# Reading a minibinder interface, mutation by mutation

The target is a bacterial SnoaL-like domain-containing protein, and the binder is a 70-residue minibinder.

Target sequence: MTVRHPMLTWLLAASALLMSGICRAEIPLEATQTLDKLHGYAASADWDNYFALYTEDAHFIGTDATENWNMQEFSAYARPTKGWHYTLVSRQLQQHGEVIVFDEHLSSKSYGNCRGTGTLVLTPGGWKILQYHLSFPIPNAMAKRITAQISAASQKE

Starting binder: NDEDDFDEREERKDRIRKLFMKGVRAILKAEKAAEAEVKKNGSEEAKKLIKALEEIVKLMSKFYQAAQNQ

Predicted complex (target, then binder):
């Protein structure tokens, strides 16, 4: 049976478009929701829900070079606080299978421009944070002056 | 002057924070060792120690954060 009807052509084209759309890369909405929840829970000091967004073996890497905390250390620091407030400025995510890496720019009333980078992994409980690294971006034009000041302060110890 | 006072206060806060985190890490290391003892032989003394160490970390964190608000 040969089909010359335009409707069959449209059905095949629609199927190809649907397959093309499915095959195109997309970031799971849950991954961005996990990061949005992270900042929301931190702002409300909802630490049980905040720490539930991390894997058990996750690490928080702070702005100070001495800060690479496992979740027990980070929890001891965080839970007695009244929370933290970061406003999302922009975010980029890149997926590699069951791993998502991210780069987000944040605004802080205390510090101004901040950067959060890290890794999400897919678990039975959803996309969870394996690493979050907070840093203060330094403009290249100021870098030598700032690093010289940091070096001088460290030598006073 | 005000900028020198601000810098001195920030340096003190940082030193106290680092001392606090050093203490927390030491207590959590002892807790991990006690957990290994429980796994090895079910020690009731080690179970009690784990619970006490967790309470000490909570208290240390509470006092540390109160001190930072001054």
């Amino acid at each position: 049976m040969t089909v010359r009807h335009p409707m069959l052509t449209w059905l095949l084209a629609a199927s190809a478009l649907l397959m093309s759309g499915i095959c195109r890369a997309e970031i799971p909405l849950e991954a961005t929701q996990t990061l949005d929840k992270l900042h929301g829970y931190a702002a409300s000091a909802d630490w049980d829900n905040y720490f539930a967004l991390y894997t058990e073996d996750a690490h928080f890497i702070g702005t100070d070079a001495t800060e690479n905390w496992n979740m027990q250390e980070f929890s001891a620091y965080a839970r007695p606080t009244k929370g933290w407030h970061y406003t999302l400025v922009s975010r980029q995510l890149q997926q590699h299978g069951e791993v998502i890496v991210f780069d987000e720019h944040l605004s802080s009333k205390s510090y101004g421009n901040c950067r959060g980078t890290g890794t999400l992994v897919l678990t039975p409980g959803g996309w969870k944070i394996l690493q979050y690294h907070l840093s203060f971006p330094i403009p290249n034009a100021m870098a030598k002056r700032i690093t010289a000041q940091i070096s001088a302060a460290s030598q006073k110890e | 002057n005000d900028e020198d006072d601000f810098d001195e206060r920030e340096e003190r806060k940082d030193r106290i924070r680092k001392l606090f985190m050093k203490g927390v890490r030491a207590i959590l290391k002892a807790e991990k060792a006690a957990e290994a003892e429980v796994k090895k032989n079910g020690s009731e003394e080690a179970k009690k120690l784990i619970k006490a160490l967790e309470e000490i970390v909570k208290l240390m964190s509470k006092f540390y954060q109160a001190a930072q608000n001054q």

The starting design sets two helices against a target helix and its neighboring loops. On binder helix 1, M21 lies against target W69, E73 and Y77, V24 against target A76, R25 against target E73, and L28 against target Q72 and E73. Binder R17 and K18 form salt bridges with target E67 and D64 respectively, while binder D14 sits near the like charge of target D64.

On binder helix 2, S61 hydrogen-bonds to the backbone of target A76 and touches target P80. Binder Y64 rests against target Y77, and binder Q65 against target P80 and T81.

All structures and outcomes here are computed predictions, not laboratory measurements. Each round mutates the parent, meaning the best design so far, and is judged against it.

## Round 1: positions 20 and 21

The binder receives F to Y at position 20 and M to E at position 21. F20 only grazes target A76, whereas M21 lies against target W69, E73 and Y77.

The variant scores far below the parent, and the prediction cannot place it reliably. A likely reason is that glutamate brings a negative charge beside target E73, where methionine offered a greasy surface to the aromatic rings. The paired mutations leave that blame unproven.

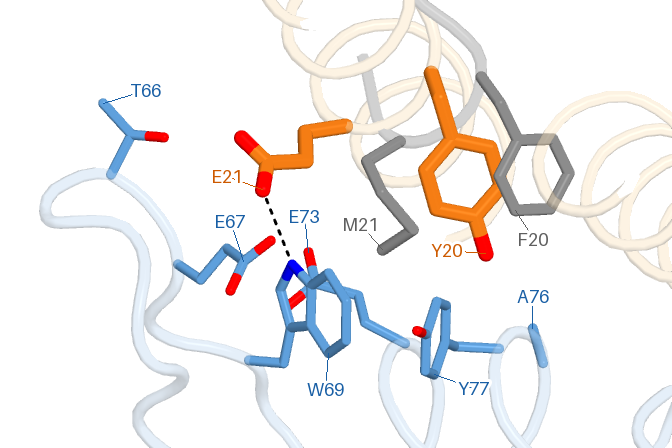
Binder M21E and F20Y near target W69, E73, A76 and Y77, with old side chains in gray, new ones in orange and target residues in blue. Dashes in these pictures mark polar contacts in a single prediction; the text follows the consensus of the predictions, so the two can differ.

## Round 2: positions 17 and 61

The mutations are R to N at position 17 and S to A at position 61. R17 forms a salt bridge with target E67, and S61 hydrogen-bonds to the backbone of target A76 beside P80.

This pair comes out behind in the prediction, with no dependable binding pose. Asparagine lacks arginine's reach and charge, and alanine lacks serine's hydroxyl, so either loss could contribute.

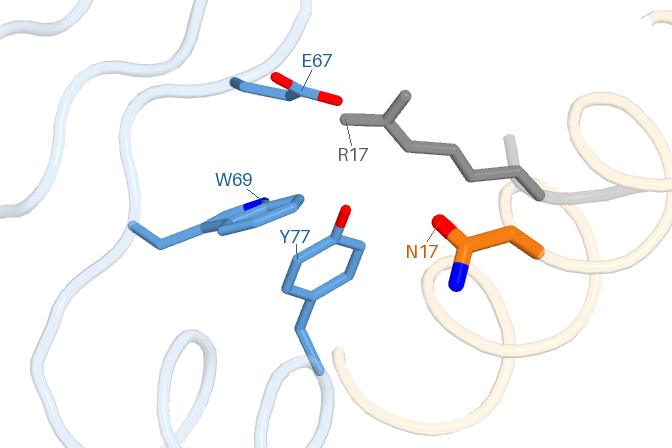
Binder R17N with target E67, W69 and Y77.

## Round 3: position 61

The single mutation is S to M at position 61, replacing the serine that touches target P80 and hydrogen-bonds to the backbone of target A76.

The modelled interface improves, and this variant becomes the parent. M61 lies across target A76, R79 and P80. Elsewhere, binder R25 gains a hydrogen bond to the backbone of target N68, and binder Y64 now also meets target P80. A long, flexible, nonpolar side chain apparently offers more here than serine's hydrogen bond does.

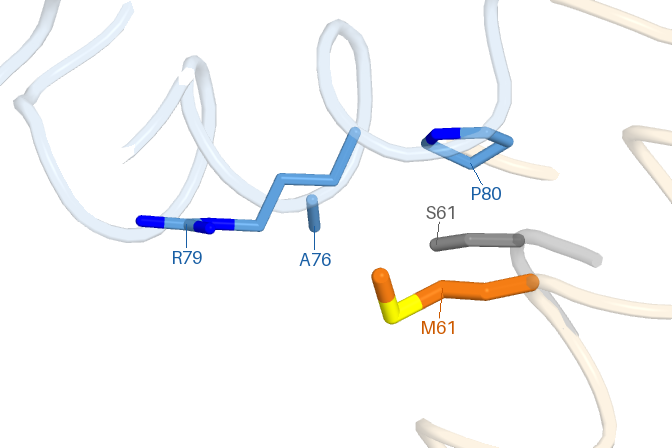
Binder S61M with target A76, R79 and P80.

## Round 4: positions 17 and 28

This round combines R to F at position 17 with L to F at position 28. In the parent, R17 pairs with target E67 and leans on target Y77, while L28 touches target Q72 and E73.

The calculation strongly disfavors the pair and gives no trustworthy pose. Phenylalanine cannot form a salt bridge, and either rigid ring might fit poorly, but this round cannot separate their effects.

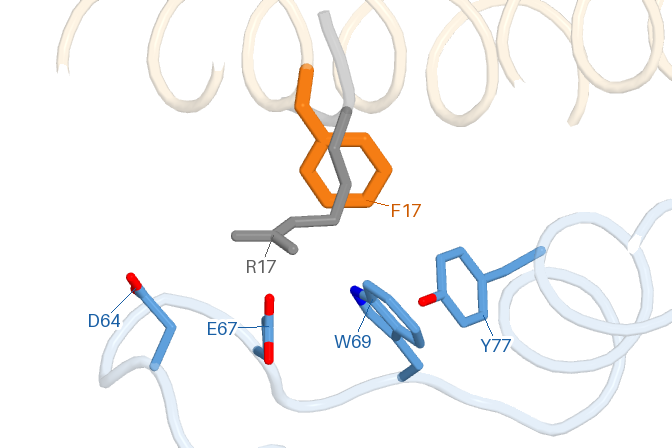
Binder R17F with target D64, E67, W69 and Y77.

## Round 5: position 65

The mutation is Q to K at position 65. The parent's glutamine rests against target P80 and hydrogen-bonds to its backbone.

The variant scores about level with the parent and is not kept. K65 retains the contact with the proline but loses the hydrogen bond, which suggests that this bond is dispensable.

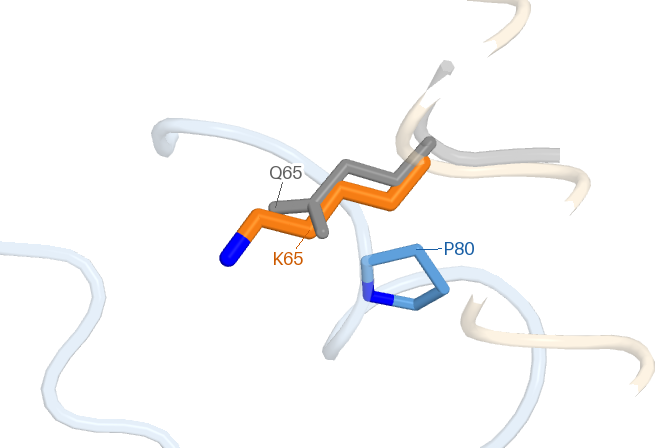
Binder Q65K with target P80.

## Round 6: position 61

Here the binder takes M to I at position 61, where methionine spans target A76, R79 and P80.

The result is inferior by the score. I61 reaches only target P80; binder F20 also loses target A76, and binder Y64 loses target Y77. Isoleucine is hydrophobic too, but it is shorter and branches near the backbone, so reach and shape probably matter here.

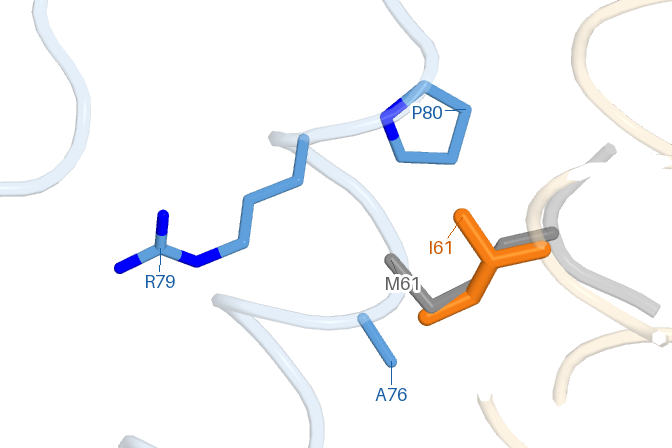
Binder M61I with target A76, R79 and P80.

## Round 7: positions 20 and 61

The mutations are F to Y at position 20 and M to L at position 61. F20 touches target A76, and M61 covers target A76, R79 and P80.

The modelled interface deteriorates. Y20 keeps its contact with target A76 and adds a hydrogen bond to that residue's backbone, but L61 touches only target P80. Binder R25 loses its bond to target N68, and binder Y64 loses target Y77. The resemblance to round 6 points toward the branched residue at 61, although it is not tested alone.

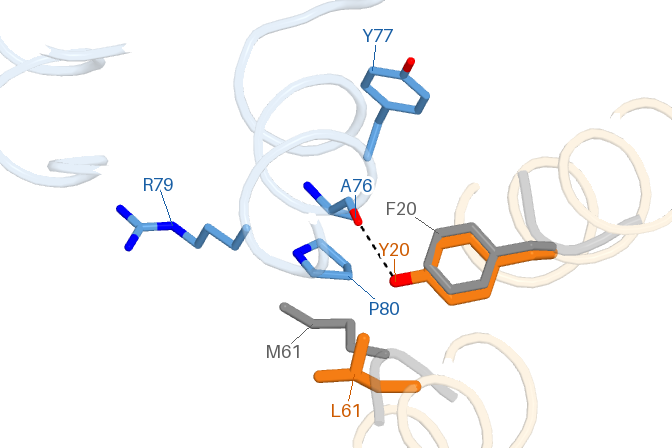
Binder M61L and F20Y with target A76, Y77, R79 and P80.

## Round 8: positions 28 and 64

The binder receives L to F at position 28 and Y to Q at position 64. L28 sits against target Q72 and E73, and Y64 against target Y77 and P80.

The prediction shows little difference, so the parent stays. F28 keeps leucine's partners and adds target A76, while Q64 holds only target P80. A gain may offset a loss, or both changes may be mild. Since F28 can be accommodated here, position 17 becomes the likelier source of trouble in round 4.

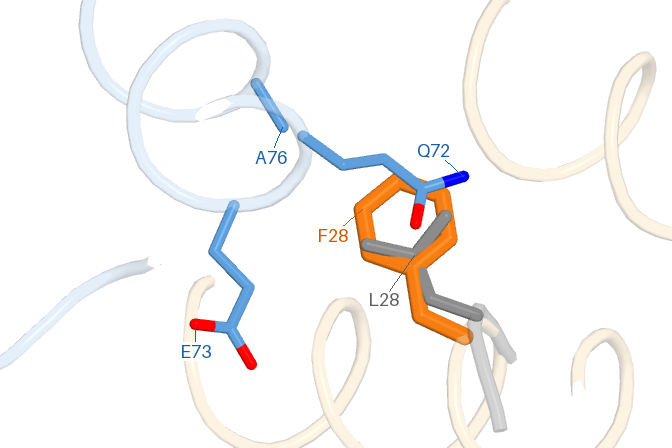
Binder L28F with target Q72, E73 and A76.

## Round 9: positions 28 and 69

This round pairs L to I at position 28 with N to T at position 69. L28 contacts target Q72 and E73, while binder N69 just brushes target K82.

The score is essentially unchanged, and neither mutation is carried forward. I28 touches the same residues as leucine, and T69 makes no lasting target contact. Position 28 seems to accept several hydrophobic shapes.

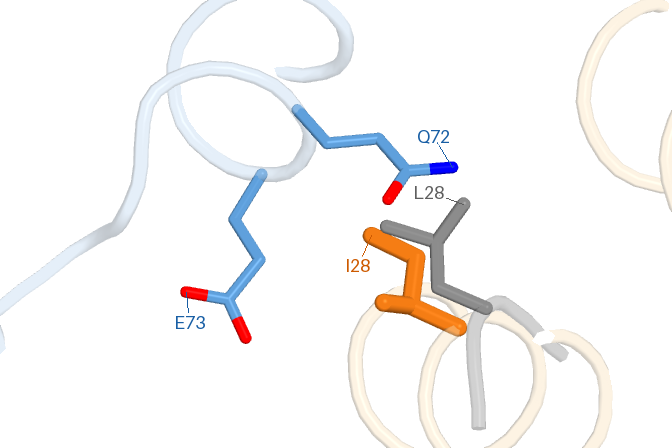
Binder L28I with target Q72 and E73.

## Round 10: positions 24 and 25

The mutations are V to L at position 24 and R to N at position 25. V24 rests against target A76. R25 lies along target E73, forms a salt bridge with it, and hydrogen-bonds to the backbone of target N68.

The variant falls far behind in the prediction, which finds no convincing pose. Leucine may crowd the target helix, and short, neutral asparagine cannot replace the salt bridge. Either could be responsible.

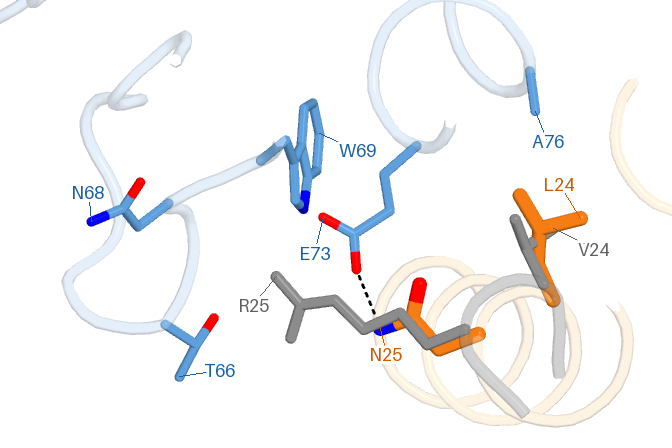
Binder R25N and V24L with target N68, W69, E73 and A76.

## Round 11: positions 58 and 65

The binder takes K to Q at position 58 and Q to K at position 65. K58 has no persistent target contact, while Q65 touches target P80 and hydrogen-bonds to its backbone.

The pair is superior by the score, and both mutations enter the parent. Q58 makes no lasting contact either, and K65 simply rests against target P80. Because K65 alone made little difference to the same parent in round 5, the gain seems to need Q58, alone or in combination. The contacts do not explain why.

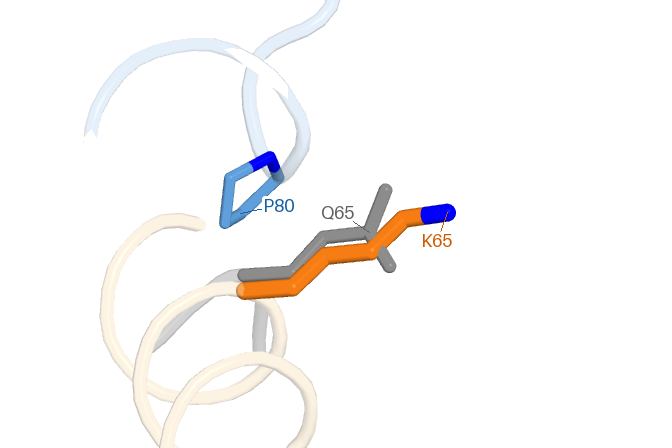
Binder Q65K with target P80.

## Round 12: position 17

The mutation is R to A at position 17. In the current parent, this arginine lies against target Y77.

The modelled interface deteriorates sharply. A17 has no stable contact with the target, and binder Y64 loses target Y77 as well. This single mutation isolates the value of R17. Its long side chain probably helps seat the target tyrosine between the binder helices, besides offering a charge that pairs with target E67 in earlier parents.

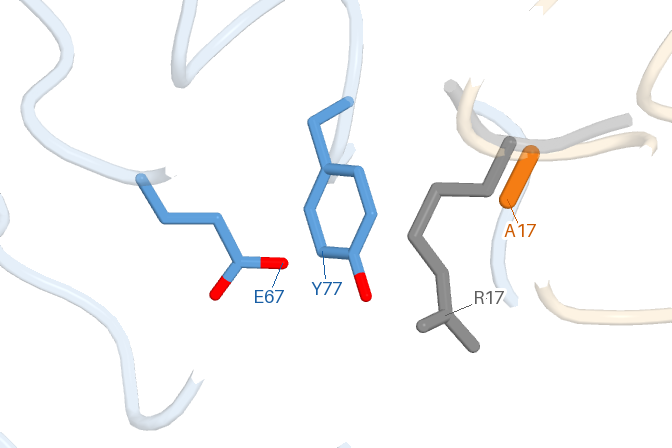
Binder R17A with target E67 and Y77.

## Round 13: position 28

Next comes L to K at position 28, where leucine lies against target Q72 and E73.

The variant scores far below the parent and has no reliable pose. A nearby glutamate might seem to invite lysine, but polar residues also have carbon-rich stems that a neighbor can cover. Together with the tolerated isoleucine and phenylalanine, this result suggests that position 28 needs a nonpolar side chain.

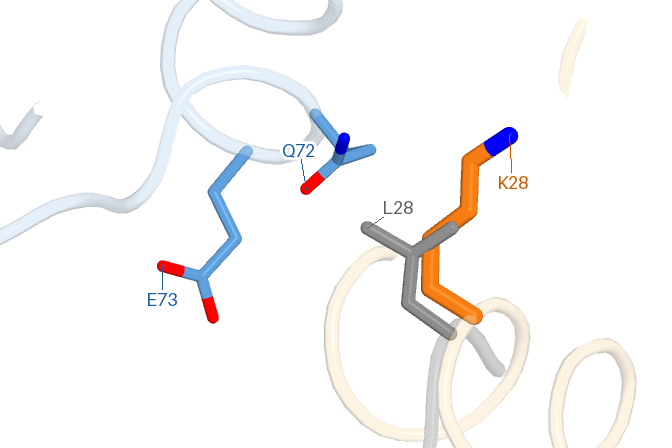
Binder L28K with target Q72 and E73.

## Round 14: positions 20 and 25

The mutations are F to H at position 20 and R to K at position 25. F20 touches target A76, and R25 lies along target E73 in a salt bridge.

The calculation favors this pair, which is carried into the parent. H20 hydrogen-bonds to the backbone of target A76, and K25 preserves both of arginine's interactions with target E73. The new bond may help, but Y20 bonded to the same residue in round 7 without an overall gain, and neither mutation here is tested alone.

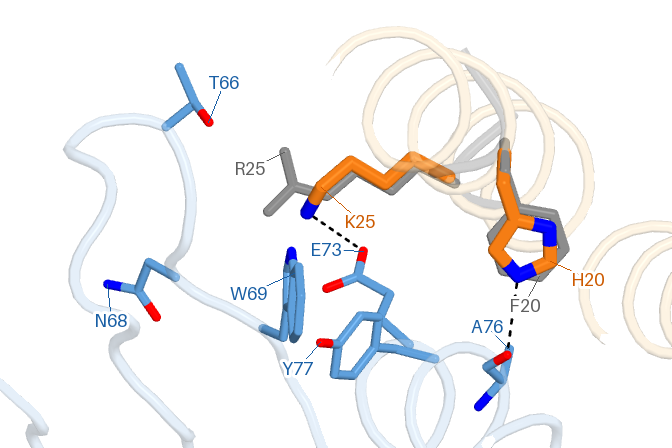
Binder R25K and F20H with target E73, A76 and Y77.

## Round 15: position 64

The mutation is Y to H at position 64, replacing the binder tyrosine that touches target Y77 and P80.

This variant is far inferior by the score. H64 keeps target P80 but loses target Y77, perhaps because its ring is smaller and more polar. Yet Q64 lost the same contact in round 8 at little overall cost. F28 may have compensated there, or the different parent may matter, so the missing contact is only a partial explanation.

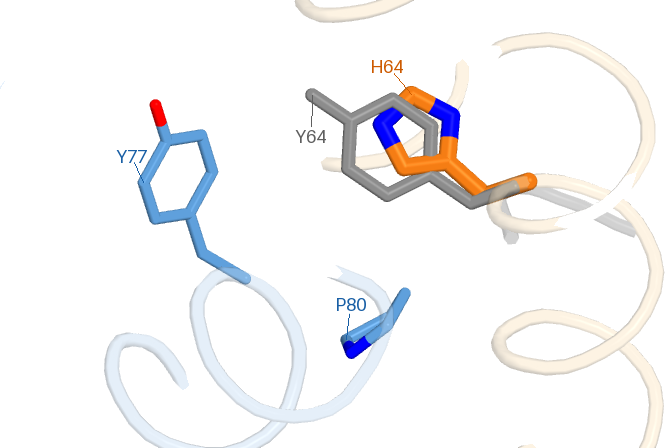
Binder Y64H with target Y77 and P80.

## Round 16: positions 55 and 57

The binder receives E to A at position 55 and V to L at position 57. E55 has no sustained target contact, and V57 only skims target A76.

The variant comes out ahead in the prediction, and both mutations are kept. A55 still makes no lasting contact, and L57 still only skims target A76, so the contacts do not account for the gain. Alanine and leucine are good helix formers and might steady helix 2, but that is conjecture.

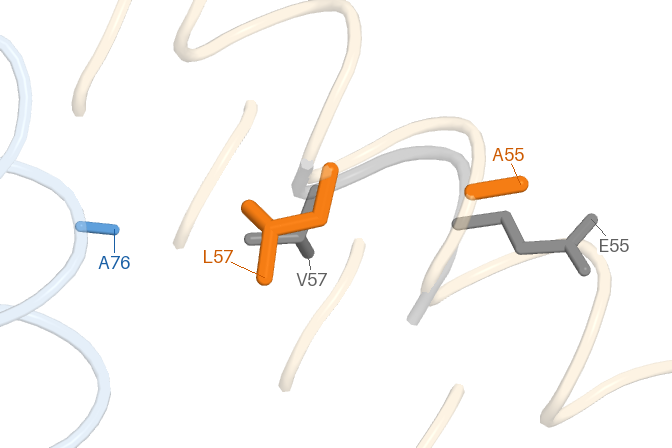
Binder V57L and E55A with target A76.

## The resulting design

The round 16 variant is the best overall. It scores far above the start, and its interface is predicted with confidence. It carries H20, K25, A55, L57, Q58, M61 and K65.

Final binder: NDEDDFDEREERKDRIRKLHMKGVKAILKAEKAAEAEVKKNGSEEAKKLIKALEAILQLMMKFYKAAQNQ

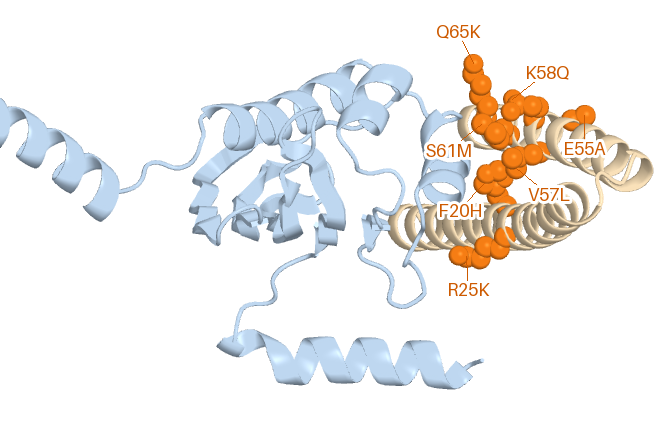
The final complex, with the target in pale blue, the binder in pale orange and the side chains that differ from the start as orange spheres.

## What this target wants from a binder

On binder helix 1, the predictions favor arginine at 17, reaching target E67 and Y77, and a nonpolar residue at 28, against target Q72 and E73. Evidence from paired mutations also supports methionine at 21 against target W69, E73 and Y77, compact valine at 24 by target A76, and a long positive side chain at 25 for target E73. Histidine at 20 can hydrogen-bond to the backbone of target A76.

On binder helix 2, they favor unbranched methionine at 61 across target A76, R79 and P80, and tyrosine at 64 against target Y77 and P80. Position 65 accepts glutamine or lysine. In the final model, binder K18 also pairs with target D64, and binder Q68 bonds to the backbone of target P80 and touches T81, though neither position is varied.

The clearest changes to avoid, by the predictions, are alanine at 17, lysine at 28, isoleucine at 61 and histidine at 64. Glutamate at 21, leucine at 24 or 61, asparagine at 17 or 25, and phenylalanine at 17 are suspect, but each appears only alongside another mutation.